# Shaping a minibinder for an NlpC/P60 protein

The target, an NlpC/P60 domain-containing protein from Methylobacterium frigidaeris: MKSKVGWDTSDGPDGGNLACAWAVRHLVHDALKRWITRSDYTPTVYSELQSCFGEASDESDVPNGGIIISPTAMVKLPNGKRIRRIGHIGLLGSGSGGTRLIYSNKSSTARWAQSHTIDKWKSYYGGRGLKVLYYPLPHKGAQADS

The starting binder, 63 residues long: NTRDEIIRSLAYDMMDEANALLMKLVNHPDSPEYKRLKAMFIAAHRIVKRISRKILGDDPDGQ

Backbone model:
């Protein structure tokens, strides 16, 4: 896969600092000439993926370029208190299992990066109580204006 | 800090409402209404991330 690592996402929301879903949808649009989502907000992207596919796939069934998503959601802390935590979205790269590569927007640099492995993503987002879900790219997405 | 938690909760509420309205206008991204709502969404999202780093130790890059 030709990596877009280093792609400047500063045209995205808040100068690229809030651009995780924005980067995914634009990168896919550049490659496939269609919008898989119209949203920059992971709970909405998740809702759209559920409508399209239903249950999430097993990681091993999702080809390179498929989606990993942990939607923003209410989670329960160890002390029983409930809070909302910000999620994330990225694209799956090469490898398998816990060492499989993930590419996503890095807020601190406003750049598309090889940001995680599946193990690191599960440790951070899963460890915070968020779902960790895998989906192939939708065959049809929302028809949004350019 | 109770003040920070209240502000964060309100900012999440603003994100949710702005997003719901943005989805109703998704075919009109050039309209002034869409642009204003997008700015509201971004501002609220920025507040949430900033306070979440402060009170929860959240990493902006998720690492």
């Amino acid at each position: 896969m030709k990596s877009k690592v280093g792609w400047d996402t500063s045209d995205g929301p808040d100068g690229g600092n809030l651009a995780c879903a924005w980067a995914v949808r634009h990168l896919v649009h550049d490659a496939l000439k269609r919008w898989i989502t119209r949203s920059d907000y992971t709970p909405t992207v998740y809702s759209e993926l559920q409508s399209c596919f239903g249950e999430a796939s097993d990681e091993s069934d999702v080809p390179n370029g498929g989606i990993i998503i942990s939607p923003t959601a209410m989670v329960k802390l160890p002390n029983g208190k409930r809070i909302r935590r910000i999620g994330h979205i990225g694209l799956l790269g090469s490898g398998s299992g816990g060492t499989r590569l993930i590419y996503s927007n890095k807020s601190s640099t406003a750049r598309w990066a090889q940001s995680h492995t599946i193990d690191k993503w599960k440790s951070y987002y899963g460890g915070r109580g968020l779902k960790v879900l895998y989906y192939p790219l939708p065959h049809k997405g929302a028809q949004a204006d350019s | 800090n109770t003040r920070d938690e209240i502000i964060r909760s309100l900012a999440y509420d603003m994100m949710d409402e702005a997003n719901a309205l943005l989805m109703k206008l998704v075919n009109h991204p050039d309209s002034p209404e869409y642009k204003r709502l997008k700015a509201m969404f971004i501002a609220a999202h920025r507040i949430v991330k900033r306070i979440s780093r402060k009170i929860l130790g959240d990493d902006p890059d998720g690492q």

The binder's two helices and tail face a site that includes the target's Asp14, Leu18, Asp40, Tyr41 and Thr44, its Ile83 to Ile86 stretch, and its Lys106 to Ser108 loop. All structures and outcomes here are model predictions, untested by experiment. Each trial alters the parent sequence, meaning the best design so far.

## Methionine 23 to threonine

What does threonine do at this first-helix position? Predicted binding is about unchanged. Methionine rests against the target's Ser39 and Thr44, while the shorter threonine only grazes Thr44. The parent sequence stays.

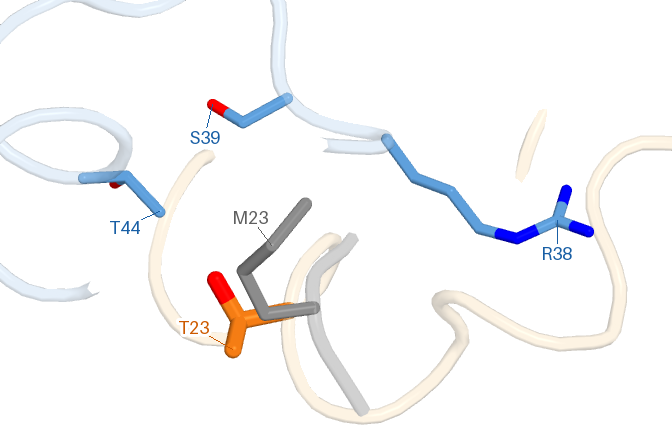
Methionine 23 to threonine near target Arg38, Ser39 and Thr44, with the old side chain gray, the new one orange and target residues blue. Dashes in these pictures mark polar contacts in a single prediction; the text follows the consensus of the predictions, so the two can differ.

## Methionine 23 to leucine

How does leucine compare? It comes out level in the prediction and is not kept. It too merely brushes the target's Thr44, though the binder's distant Gln63 gains contacts with target Leu18, Ala19 and Thr72.

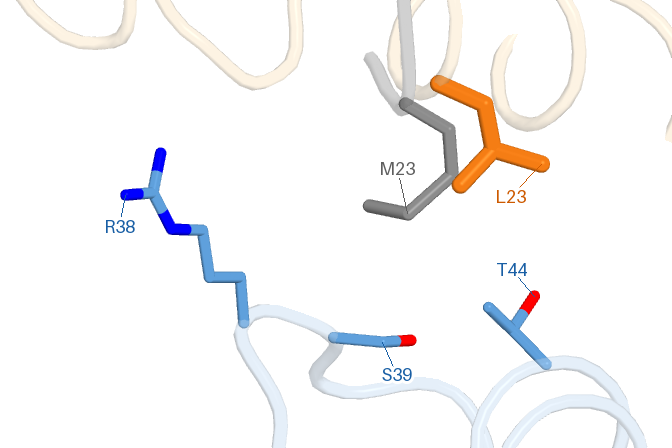
Methionine 23 to leucine near target Arg38, Ser39 and Thr44.

## Glutamine 63 to asparagine

What if the last residue is shortened to asparagine? This is predicted to strengthen binding, and the substitution is kept. Glutamine skims the target's Lys106, whereas asparagine lies against its Lys120 and hydrogen-bonds to it. Binder Asp13 also gains a salt bridge with target Arg84, and these gains may outweigh a hydrogen bond lost between binder Lys49 and target Asn17.

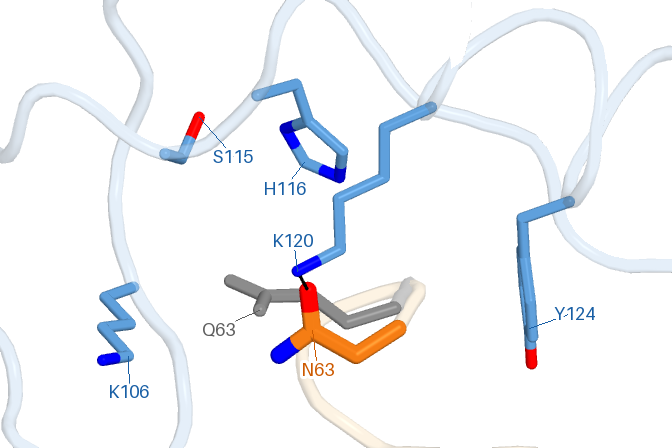
Glutamine 63 to asparagine with target Lys106, Ser115, His116, Lys120 and Tyr124.

## Arginine 8 to tyrosine

Does tyrosine suit this spot early in the first helix? It underperforms in silico and is dropped. Tyrosine preserves arginine's hydrogen bond to the backbone of target Arg84 and adds packing there and on Ile83. The cost may lie nearby: binder Tyr12 loses its own bond to that backbone, and binder Asp13 its salt bridge.

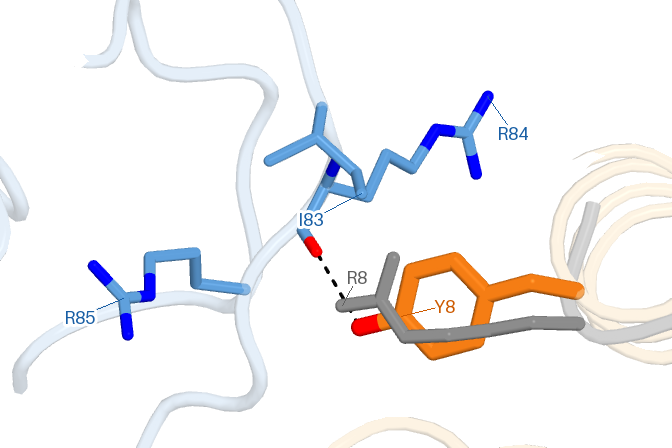
Arginine 8 to tyrosine beside target Ile83, Arg84 and Arg85.

## Glutamate 17 to arginine

What follows from reversing this charge in the first helix? The variant comes out ahead in the prediction and becomes the parent sequence. Neither side chain holds a steady contact with the target, but the pose shifts. Binder Arg8 gains packing on target Ile83 and binder Lys49 on target Ile86, while binder Tyr12 loses contacts. The benefit appears to be indirect.

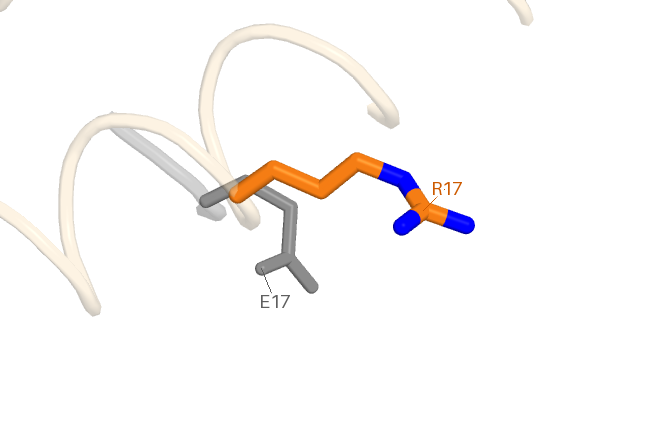
Glutamate 17 to arginine, with no target residue close enough to draw.

## Tyrosine 12 to phenylalanine, asparagine 19 to aspartate

How do these two first-helix substitutions fare together? The modelled interface improves, and both are carried forward. Tyrosine packs on the target's Arg84 alone; phenylalanine, without the hydroxyl, also reaches Thr72 and Ile86. Aspartate keeps asparagine's hydrogen bond to target Thr44, adds one to Ser39 and lies against Tyr41. A nonpolar ring suits the former patch and a carboxylate suits the hydroxyls of the latter, but the credit cannot be divided.

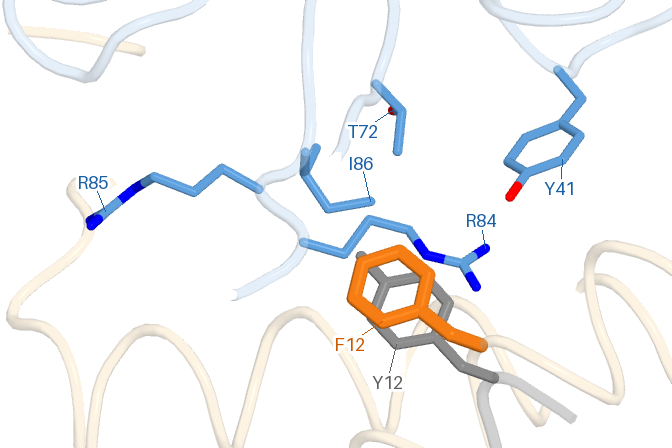
Tyrosine 12 to phenylalanine among target Tyr41, Thr72, Arg84, Arg85 and Ile86.

## Leucine 22 to isoleucine

Does swapping isomers in the first helix matter? The prediction hardly moves, and leucine stays. Neither side chain touches the target consistently.

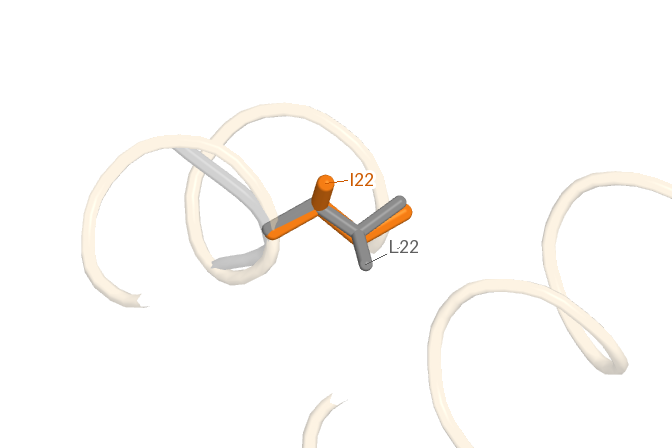
Leucine 22 to isoleucine, with no target residue within drawing range.

## Arginine 8 to methionine, leucine 56 to alanine

What about one substitution in each helix? The pair is far less likely to bind, by the model, and is discarded. Methionine contacts target Ile83 but gives up arginine's hydrogen bond to the Arg84 backbone. Alanine loses leucine's packing on target Ile83 and Arg85, though its backbone bonds to Arg128. Either loss could be responsible.

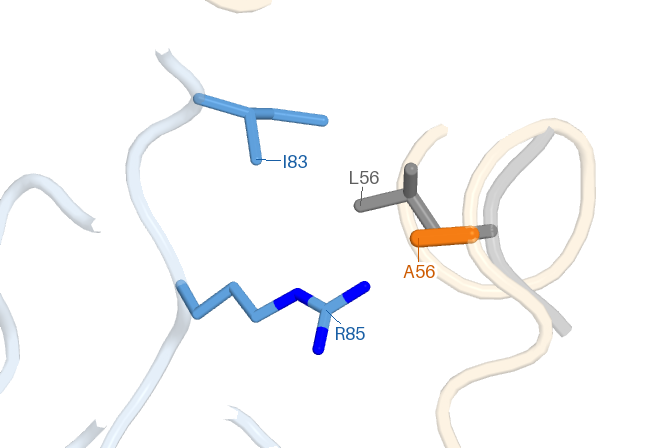
Leucine 56 to alanine beside target Ile83 and Arg85.

## Methionine 23 to leucine in the current parent sequence

How does leucine fare in this newer background? It is predicted to weaken binding, so methionine stays. Leucine packs on the target's Arg38 and Thr44 rather than Ser39 and Thr44, and binder Phe41 loses touch with target Asp40. Since the same substitution is neutral in the starting binder, its effect seems to depend on context.

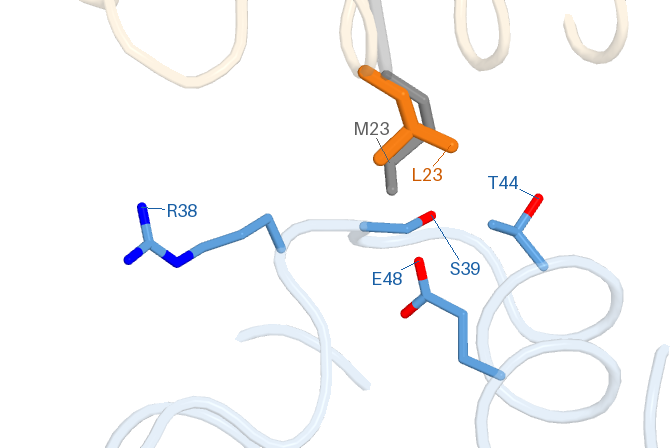
Methionine 23 to leucine near target Arg38, Ser39, Thr44 and Glu48.

## Lysine 38 to valine, aspartate 61 to glutamate

What happens with valine in the second helix and a longer acid in the tail? The modelled interface deteriorates sharply, and neither is kept. Valine forfeits lysine's salt bridge with target Asp40. Aspartate 61 packs on target Lys106 and Ser108 and hydrogen-bonds with Ser107, Ser108 and His116; glutamate retains only Ser108. Binder Gly62 also lets go of target His116. Both substitutions may contribute.

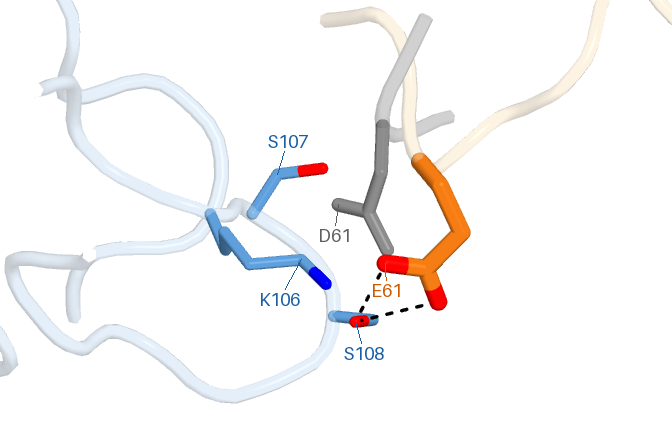
Aspartate 61 to glutamate at target Lys106, Ser107 and Ser108.

## Aspartate 61 to isoleucine

Can a hydrophobic residue fill this tail position? It comes out behind in the prediction and is set aside. Isoleucine makes only glancing contacts, and binder Lys49 and Gly62 lose their hydrogen bonds to target Ser107 and His116. The target's serine loop probably favors a short polar partner.

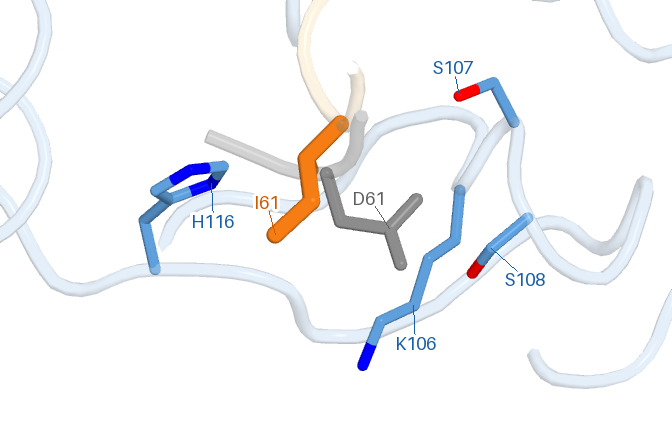
Aspartate 61 to isoleucine at target Lys106, Ser107, Ser108 and His116.

## Isoleucine 42 to alanine, leucine 56 to phenylalanine

What if one second-helix residue shrinks while another grows? The pair underperforms in silico, leaving the parent sequence in place. Alanine scarcely reaches target Pro13 and Asp14, where isoleucine sits snugly. Phenylalanine keeps leucine's contact with target Ile83 but not Arg85. Poorer packing at either spot could explain the result.

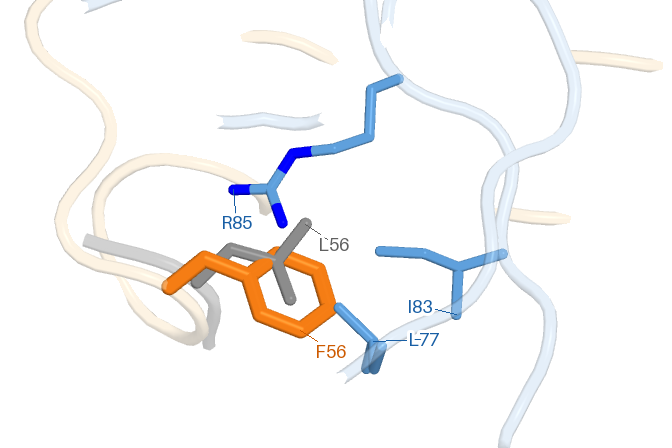
Leucine 56 to phenylalanine near target Leu77, Ile83 and Arg85.

## Histidine 28 to aspartate

Does an acid between the helices make a difference? Predicted binding stays much the same, and histidine remains. Neither residue engages the target steadily, although binder Lys49 loses its hydrogen bond to target Ser107.

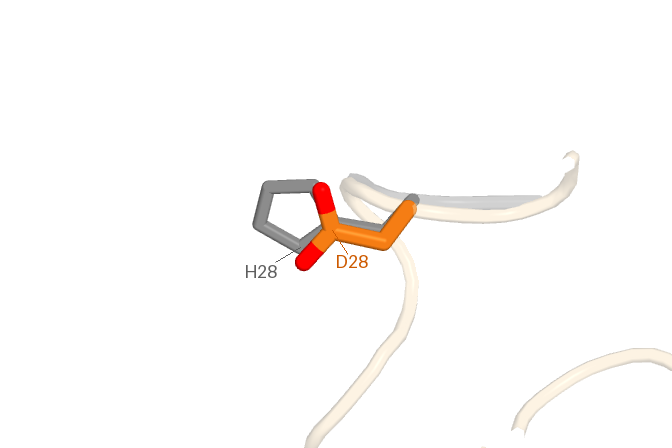
Histidine 28 to aspartate, with no target residue near enough to show.

## Phenylalanine 12 to glutamine

How does an amide compare with the ring? It is predicted to weaken binding greatly and is dropped. Glutamine still lies against target Arg84 but leaves Thr72 and Ile86, suggesting that this patch rewards a broad nonpolar surface.

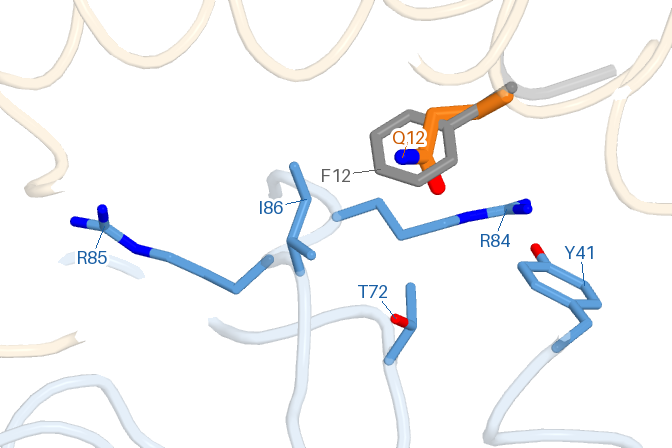
Phenylalanine 12 to glutamine among target Tyr41, Thr72, Arg84, Arg85 and Ile86.

## Phenylalanine 12 to lysine, aspartate 19 to proline

What do lysine and proline do here? The variant falls far behind in the prediction and is discarded. The model cannot place it reliably, so its contacts are unknown. Lysine may be repelled by target Arg84, while proline may distort the helix and lacks aspartate's means of bonding to target Ser39 and Thr44.

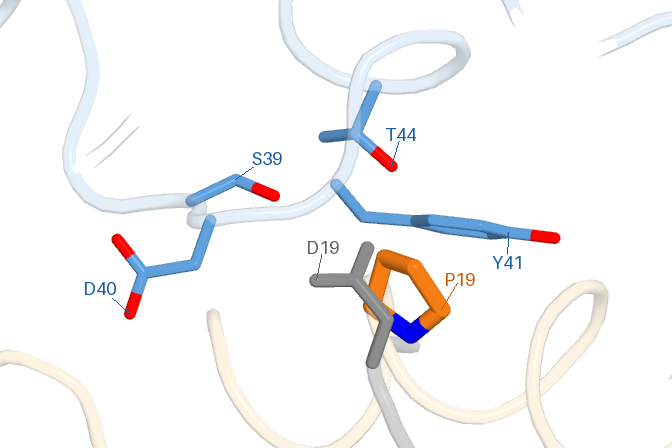
Aspartate 19 to proline, with the variant laid onto the parent sequence's pose, near target Ser39, Asp40, Tyr41 and Thr44.

## Phenylalanine 41 to leucine

Will leucine serve at this second-helix position? It is less likely to bind, by the model, so phenylalanine stays. The ring lies against the target's Asp40 and Tyr41, whereas leucine only brushes Leu18, probably lacking the reach and flat face.

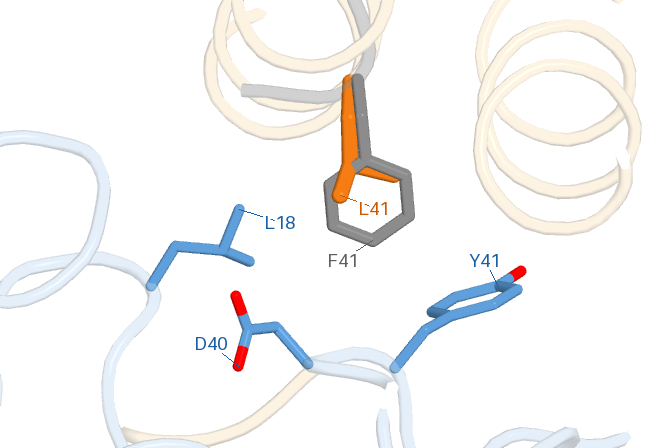
Phenylalanine 41 to leucine near target Leu18, Asp40 and Tyr41.

## Leucine 56 to alanine, aspartate 58 to phenylalanine

What comes of changing both residues where helix meets tail? The modelled interface deteriorates badly, and neither is kept. Alanine gives up packing on target Ile83 and Arg85. Phenylalanine trades salt bridges with target Arg85 and Arg128 for faint contact with Tyr124 and Arg128. Binder Asp61 also loses contacts, hinting that the pair loosens the tail.

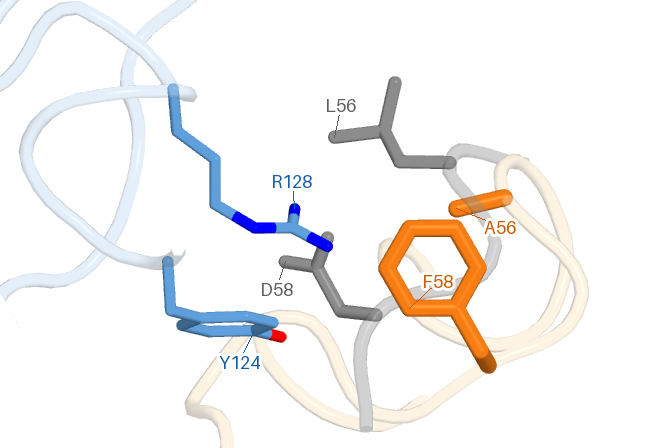
Aspartate 58 to phenylalanine and leucine 56 to alanine near target Tyr124 and Arg128, with the old binder laid onto the new pose.

## What the target wants from a binder

The best design carries Phe12, Arg17, Asp19 and Asn63, and comes out far ahead of the start, with a confidently predicted interface: NTRDEIIRSLAFDMMDRADALLMKLVNHPDSPEYKRLKAMFIAAHRIVKRISRKILGDDPDGN

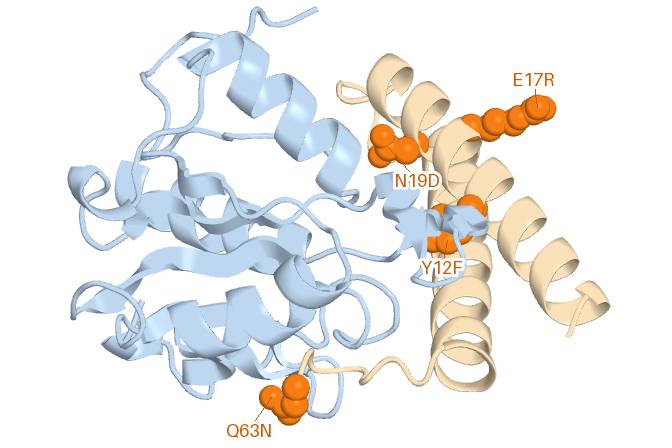
The final complex, with the target pale blue, the binder pale orange and side chains that differ from the start as orange spheres.

The predictions favor nonpolar rings at binder position 12, against target Thr72, Arg84 and Ile86, and at position 41, against target Asp40 and Tyr41. They favor aspartate at 61 for the target's serine loop, arginine over tyrosine at 8 and, in the improved background, methionine over leucine at 23. Arginine at 17 and asparagine at 63 also help, though neither holds a steady contact in the final model.

Other preferences are less certain because they come from paired substitutions. These are binder Asp19 by target Ser39 and Thr44, binder Lys38 opposite target Asp40, binder Asp58 between target Arg85 and Arg128, and aliphatic packing from binder Ile42 and Leu56.

The predictions argue against a flexible polar residue at 12, leucine in place of the ring at 41 and a hydrophobic residue at 61. Removing the salt bridges or putting proline in the first helix also looks risky, while the substitutions tried at 22 and 28 make little difference.